Engineer: What surface of the copper-binding protein CusF does this antibody Fv cover? Here are the sequences.

Target, from Alphaproteobacteria: MKGMSGMAGMDKKAPAAKTGQGVGVITAIDAKANKLTIQHGPIPAVGWPAMTVAFKANPPTLLRGLRVGQRIGFDVKTQGMAAEVTAVRPQ

Starting design: VH: EVQLLESGPELVRLGASVKVSCKASGYTSPIDIDYWVKQSHGKSLEWIGYIVPDFGIISYNQKFKGKATLTVDKSSSTAFMHLNSLTSEDSAVYYCARHVARPLTGRAVWYWGQGTSVTVSS VL: DIVMTQAAPSVPVTPGESVSISCRSSKSLLFIIYGHSLYWFLQRPGQSPQLLIYRASNRASGVPDRFSGSGSGTAFTLRISKVEAEDVGVYYCMQDFGGRLTFGGGTKLDVK

The two are predicted to dock like this:
Amino acid sequence: MKGMSGMAGMDKKAPAAKTGQGVGVITAIDAKANKLTIQHGPIPAVGWPAMTVAFKANPPTLLRGLRVGQRIGFDVKTQGMAAEVTAVRPQ
Amino acid sequence: EVQLLESGPELVRLGASVKVSCKASGYTSPIDIDYWVKQSHGKSLEWIGYIVPDFGIISYNQKFKGKATLTVDKSSSTAFMHLNSLTSEDSAVYYCARHVARPLTGRAVWYWGQGTSVTVSS
Amino acid sequence: DIVMTQAAPSVPVTPGESVSISCRSSKSLLFIIYGHSLYWFLQRPGQSPQLLIYRASNRASGVPDRFSGSGSGTAFTLRISKVEAEDVGVYYCMQDFGGRLTFGGGTKLDVK
């Protein structure tokens, strides 16, 4: 696989970021890993069906005061395969 | 396990209305999502809309806006679909369905009612 | 909306033979790295749909291992090995990308 390092510099346009709003229930919190797992309903704006996903929180301070079993509304930002929770609202 | 029991067959007149019910029992969660699906005789299935009752979210297929109205009575765990201004094109079997993405297993499961036949007579 | 196409409206088969049923989507069904928004259902005569495969390749509980799903992106296949008489019915693919459902036209498995 010699020469693969040269491909790391290939300029590709980053996929557009998408934002959406979802609703769900917190099923796990891992503050050390900065992860928030939500069982959520469909999020049409980002093309997601209902599912359970572990999200990175941005900022990580969003995790303060949250608890497993809590019903929330939340904002998500996606870009390519990455997804972050950017806001949380108790329901 | 989720069990979905729909109301029975309906024979209705052209221009009338009908309300189909779907009573759920068994497993429930705050994000239970009630889907409604139409199947005309000899044809494929067509999504009508869904409702997420605990969060007050309703989404319709644009084709069925103005035709179908989805509601839920949480106290009886019963979803309803109201069809107005019936025409012969509304004659079909109507299913309720529920999608459950269980958090501990990650398993996606679809449960279906037995179907409600609606026949519109002239 | 995402169009789901099952090119074969029916497939005749003899018990003991294997069959593949194809489904194509007008758009990639990949959602994040966890899989595809693609499901297979069987509708036996006079019955409601029954889930066979979820997320393109995972068998639902109680589904025999002679049923398997494969594919990615926009092209998907349901394979039934050693078909049994009870497998008669119409097989539908479905997508739920964005929470909006669309179904293929169905493929009738005509078991002799």

Analyst: It covers a patch of strands, including V23, Q39 and R71, and the adjoining loop from P42 to P49. Numbering is sequential along each chain; binder residues carry VH or VL, and unlabelled ones are the target's. Every structure and outcome here is computed, not measured.

Engineer: Would the VH Y27H variant outcompete the starting design?

Analyst: Plausibly not; they look evenly matched. Neither ring makes steady contact with the target from this CDR-H1 position, so the starting design remains the working design.

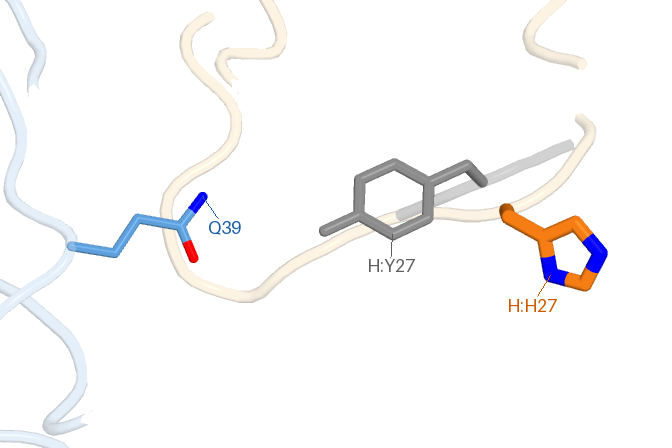
VH Y27H near Q39, with the old side chain gray, the new one orange and target residues blue. Only one of the repeated predictions is pictured each time, with dashes for its possible hydrogen bonds; only those that persist from model to model count as bonds in the text.

Engineer: Should I expect VL F97L to boost binding?

Analyst: Yes, a boost is likely. In CDR-L3, phenylalanine rests against G47, whereas leucine meets P49. Neighbouring VL G98, already hydrogen-bonded backbone to backbone with G47, now pairs with W48 too. The smaller side chain may let the loops settle closer. This becomes the working design.

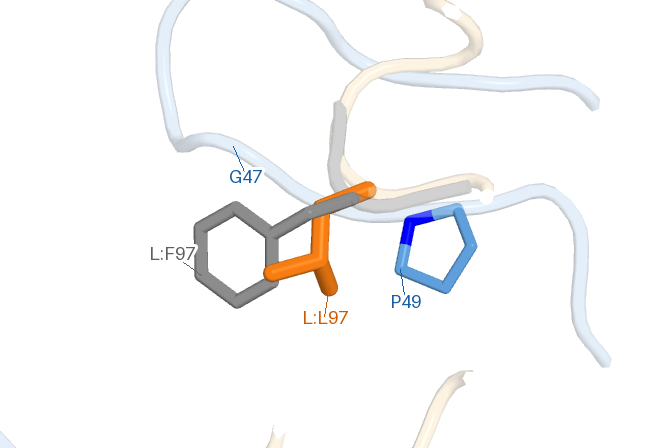
VL F97L beside G47 and P49.

Engineer: Does VH F55Y/VL I33Y raise, lower or preserve binding?

Analyst: It is predicted to lower it. In CDR-H2, tyrosine keeps phenylalanine's contacts with V23, G24, R71 and Q91 and adds a hydrogen bond to the G24 backbone. VL 33, in CDR-L1, has no steady contact either way. The contacts don't explain the decline, and neither swap can be singled out.

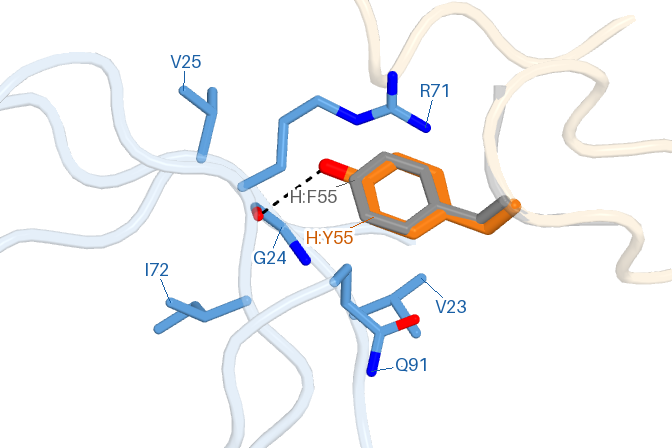
VH F55Y with V23, G24, R71 and Q91.

Engineer: Tell me whether VH F55A affects binding.

Analyst: It seems to: predicted binding weakens sharply. The variant yields no reliable pose, so its contacts are unknown. A methyl group presumably cannot replace a ring that spans V23, G24, R71 and Q91.

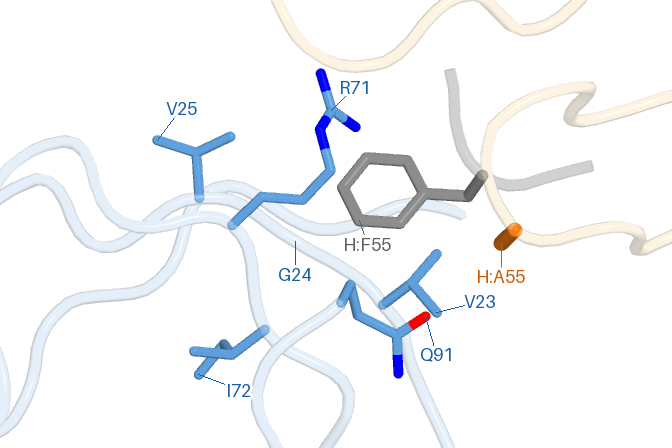
VH F55A with V23, G24, R71 and Q91.

Engineer: Does VH A101T/R102G bind more tightly or more loosely than the working design?

Analyst: More tightly, by prediction. In CDR-H3, alanine offers Q39 only a backbone hydrogen bond; threonine hydrogen-bonds to Q39 and leans on A50. Glycine replaces an arginine lacking steady contact, and its backbone bonds to T52. VH P103 loses Q39 and VL I32 loses M81, but the loop may fit the strands better overall. The swaps share the credit, and both enter the working design.

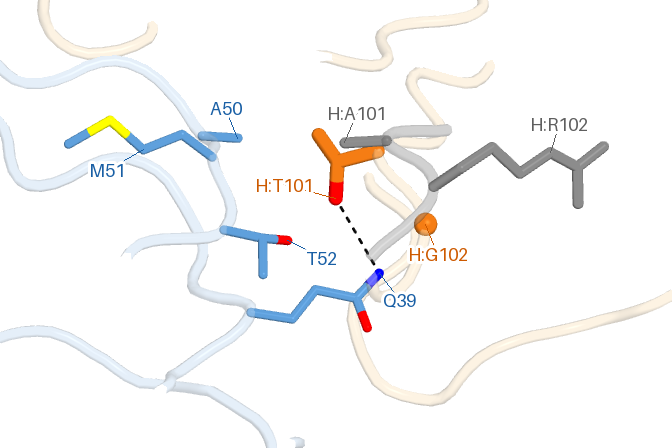
VH A101T/R102G with Q39, A50, M51 and T52.

Engineer: Following VH G102R/VL F31L, how does the binder compare?

Analyst: It is expected to bind comparably. With arginine back, the bond to T52 goes, as do VH T101's contacts with Q39 and A50. In CDR-L1, leucine keeps phenylalanine's P49 and M51 and adds W48, while its neighbours also gain contacts. Losses and gains may cancel. The working design stands.

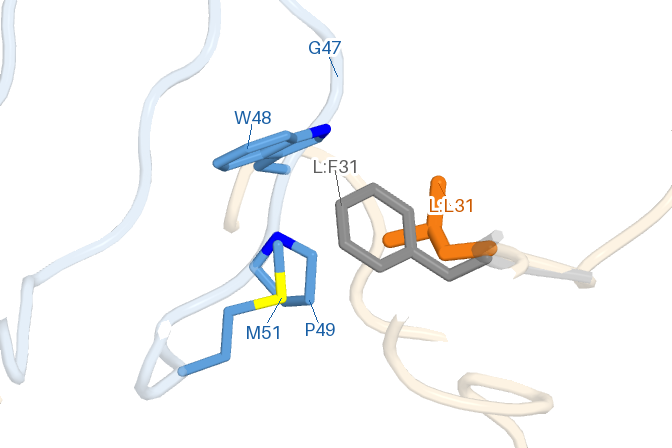
VL F31L with W48, P49 and M51.

Engineer: Would VH F55I outcompete the working design?

Analyst: No, plausibly it would lose by a wide margin. Isoleucine retains V23 but lets go of G24, R71 and Q91. VH I31 and VH D54 lose contacts too. Hydrophobicity alone seems insufficient here; the ring's breadth probably matters.

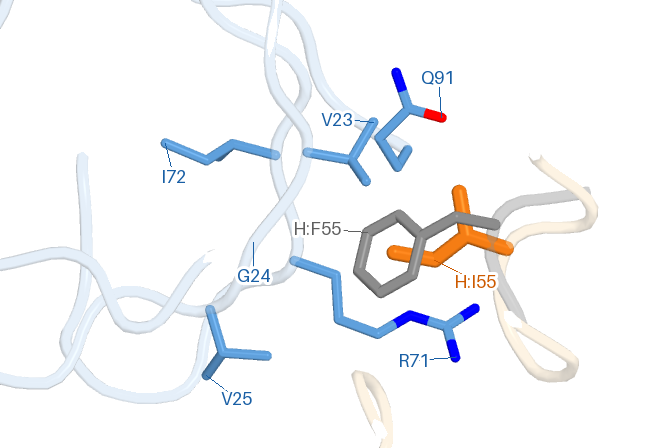
VH F55I with V23, G24, R71 and Q91.

Engineer: Should I expect a boost from VH Y35W?

Analyst: No, expect no real change. This CDR-H1 tyrosine only grazes P42, and tryptophan finds no steady contact, so little is at stake. Tyrosine stays.

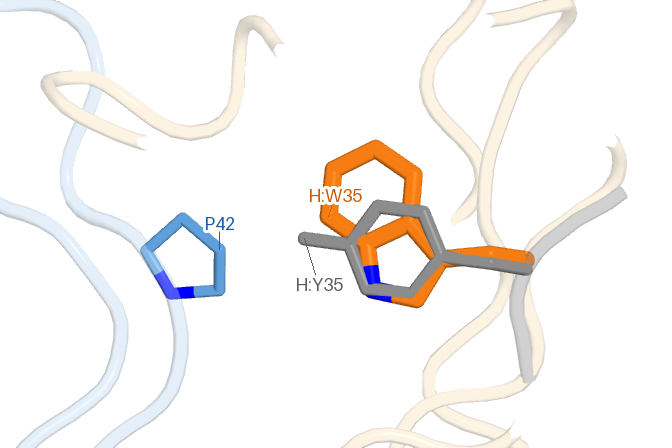
VH Y35W near P42.

Engineer: Does VH T101V raise, lower or preserve binding?

Analyst: It is predicted to preserve it. Valine has threonine's shape without the hydroxyl. It bonds to Q39 through its backbone and nestles against Q39, A50 and M51. The hydroxyl therefore looks dispensable, perhaps offset by nonpolar contact. The working design keeps threonine.

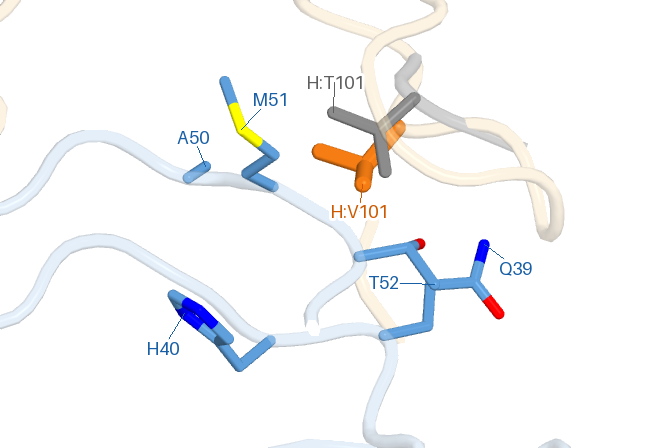
VH T101V with Q39, A50 and M51.

Engineer: Does VH S29R affect binding?

Analyst: It seems to: modelled binding weakens. Both residues merely brush Q39 from CDR-H1. Elsewhere, VH I31 loses G41 while VH T101 gains M51 and T52. These mixed shifts don't clearly explain the result.

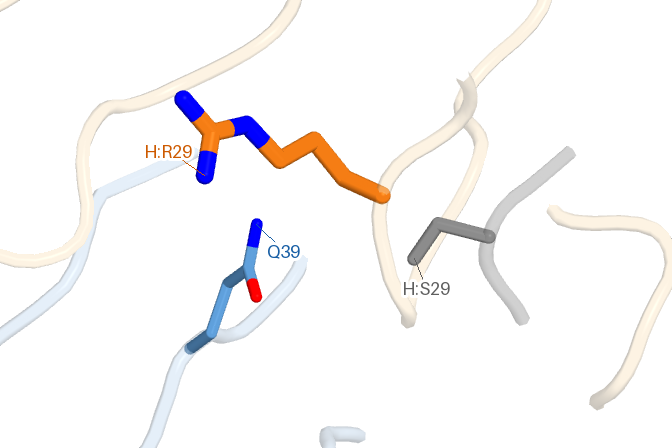
VH S29R near Q39.

Engineer: Does VH Y50S bind more tightly or more loosely?

Analyst: Far more loosely, the predictions say. This CDR-H2 tyrosine lies against P42, while serine has no steady contact, and VH D54 also slips off R71. Aromatic faces pair well with proline rings, which probably accounts for the cost.

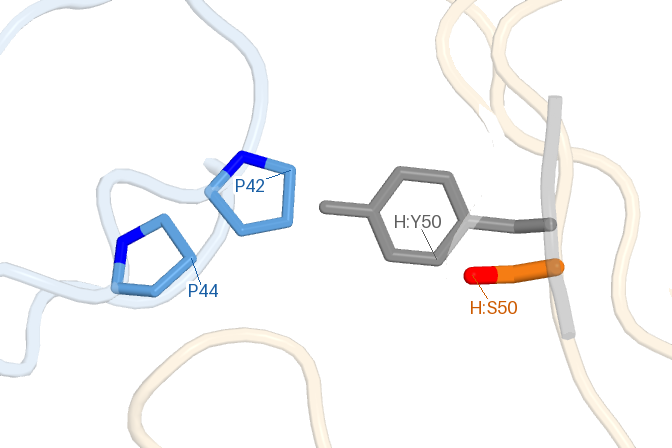
VH Y50S with P42 and P44.

Engineer: Following VL G99R, how does the binder compare?

Analyst: It is expected to bind worse. This CDR-L3 glycine lightly touches P42, W48 and P49. Arginine reaches P44, but VL G98 loses its backbone bonds to G47 and W48. VL L97 takes over the W48 bond, apparently without making up for the disturbance.

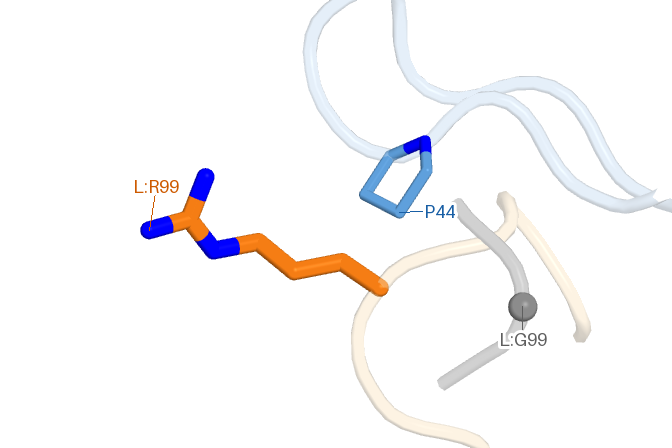
VL G99R near P44, with the old binder laid onto the new pose.

Engineer: Would VL G99L outcompete the working design?

Analyst: No, plausibly it would lose badly. No dependable pose emerges, so there are no new contacts to read. There may be too little room beside P42, W48 and P49, or the loop may need a backbone shape that glycine adopts most easily.

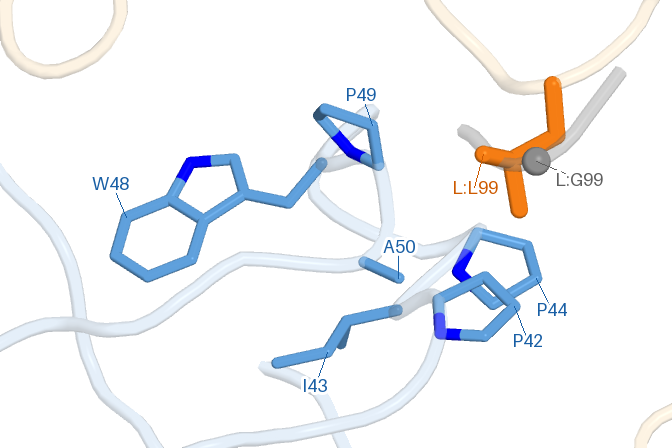
VL G99L with P42, W48 and P49.

Engineer: Should I expect VL G98R to boost binding?

Analyst: No, expect about the same. Glycine's backbone bonds to G47 and W48; arginine keeps the W48 bond and trades the other for packing against P44 and G47. There seems to be room for a side chain, but no advantage, so glycine stays.

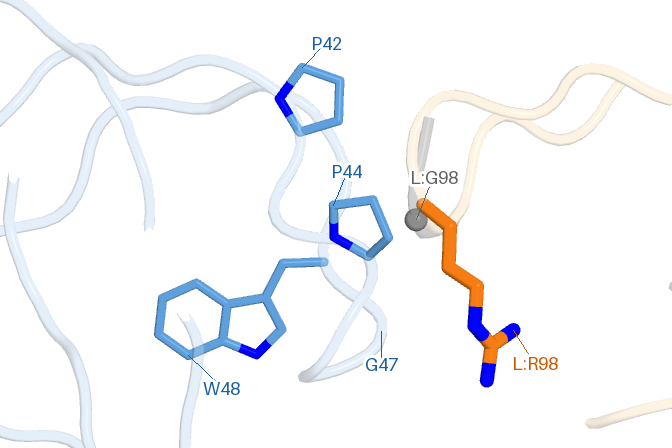
VL G98R with P44, G47 and W48.

Engineer: Does VL G99E raise, lower or preserve binding?

Analyst: It lowers it, by prediction. Glutamate only skims P44, and VL G98 again loses its bonds to G47 and W48. Positive, negative and nonpolar replacements all fare worse than glycine, which points to space or backbone shape over charge.

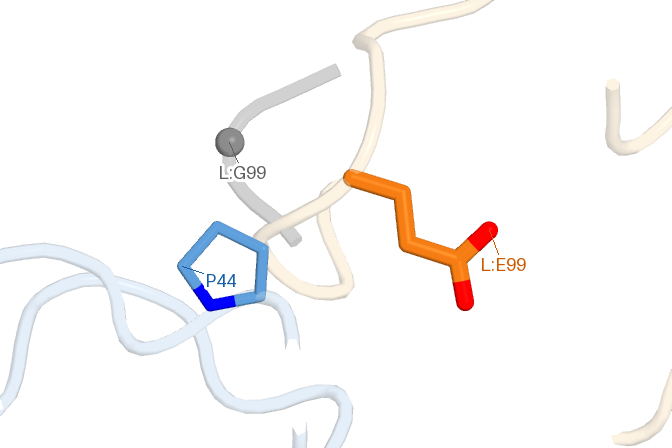
VL G99E near P44, with the old binder laid onto the new pose.

Engineer: Tell me whether VL F31I affects binding.

Analyst: It seems to: predicted binding improves. Isoleucine keeps P49 and M51 and adds W48. Next door, VL I32 regains M81, and VL I33 meets W48 and V53. A more compact side chain may let CDR-L1 lie closer to this hydrophobic patch. This becomes the working design.

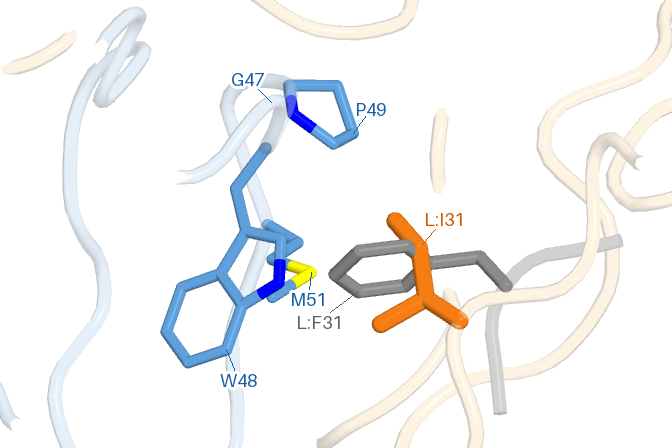
VL F31I with W48, P49 and M51.

Engineer: Does VL I31L/D96E bind more tightly or more loosely?

Analyst: More loosely, as modelled. Leucine holds W48 and P49 but loses M51. In CDR-L3, glutamate presses on P49, which aspartate hardly reaches. VH I31 also loses G41, and VH P103 its backbone bond to T27. Leucine does reach M51 in the earlier variant, so it cannot simply take the blame; either swap may contribute.

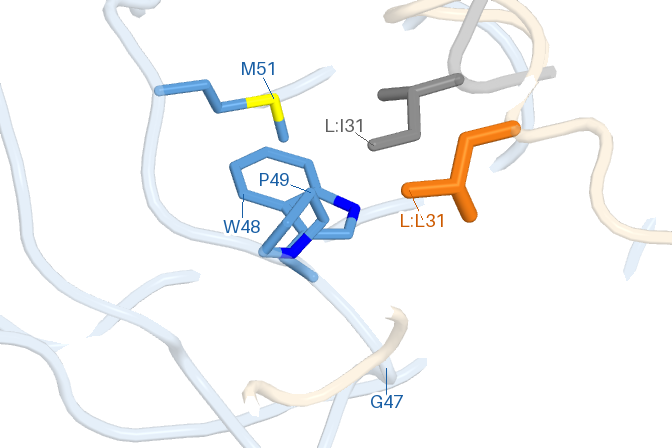
VL I31L with W48, P49 and M51.

Engineer: Following VL G98Q, how does the binder compare?

Analyst: It is expected to bind comparably. Like arginine, glutamine keeps the W48 backbone bond and swaps the G47 bond for packing on P44 and G47. It also hydrogen-bonds to the P44 backbone, with no evident benefit. Glycine stays.

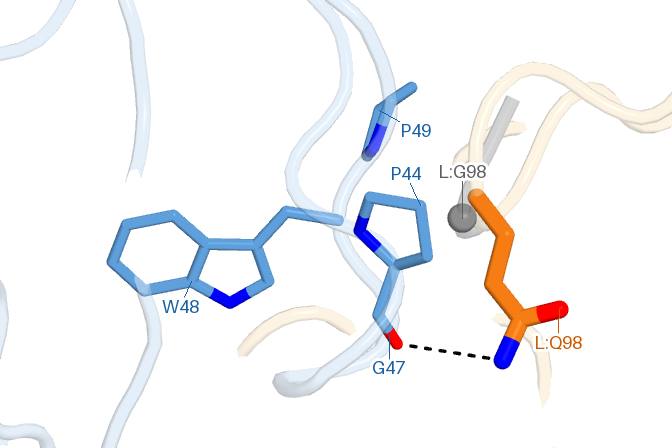
VL G98Q with P44, G47 and W48.

Engineer: Which design is best overall?

Analyst: The one carrying VH A101T/R102G and VL F31I/F97L. It is predicted to bind far better than the starting design, with a confidently modelled interface.

Final design: VH: EVQLLESGPELVRLGASVKVSCKASGYTSPIDIDYWVKQSHGKSLEWIGYIVPDFGIISYNQKFKGKATLTVDKSSSTAFMHLNSLTSEDSAVYYCARHVTGPLTGRAVWYWGQGTSVTVSS VL: DIVMTQAAPSVPVTPGESVSISCRSSKSLLIIIYGHSLYWFLQRPGQSPQLLIYRASNRASGVPDRFSGSGSGTAFTLRISKVEAEDVGVYYCMQDLGGRLTFGGGTKLDVK

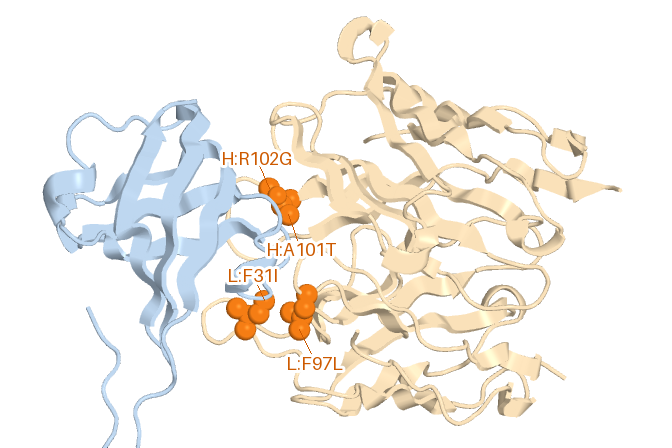
The final complex, with the target pale blue, the binder pale orange and side chains that differ from the start as orange spheres.

Engineer: What does this target want from a binder?

Analyst: The predictions favor aromatic rings at VH 55, across V23, G24, R71 and Q91, and at VH 50, against P42. In CDR-H3 they favor a small branched residue, threonine or valine, at VH 101 beside Q39 and A50, paired with glycine at VH 102 bonding to T52.

Around W48, P49 and M51, they prefer aliphatic side chains to phenylalanine: isoleucine at VL 31 and leucine at VL 97. VL 98 supplies backbone hydrogen bonds to the target's loop and tolerates long polar side chains, whereas VL 99 does best as glycine.

They argue against removing the rings at VH 50 and VH 55, adding a side chain at VL 99, or placing arginine at VH 29.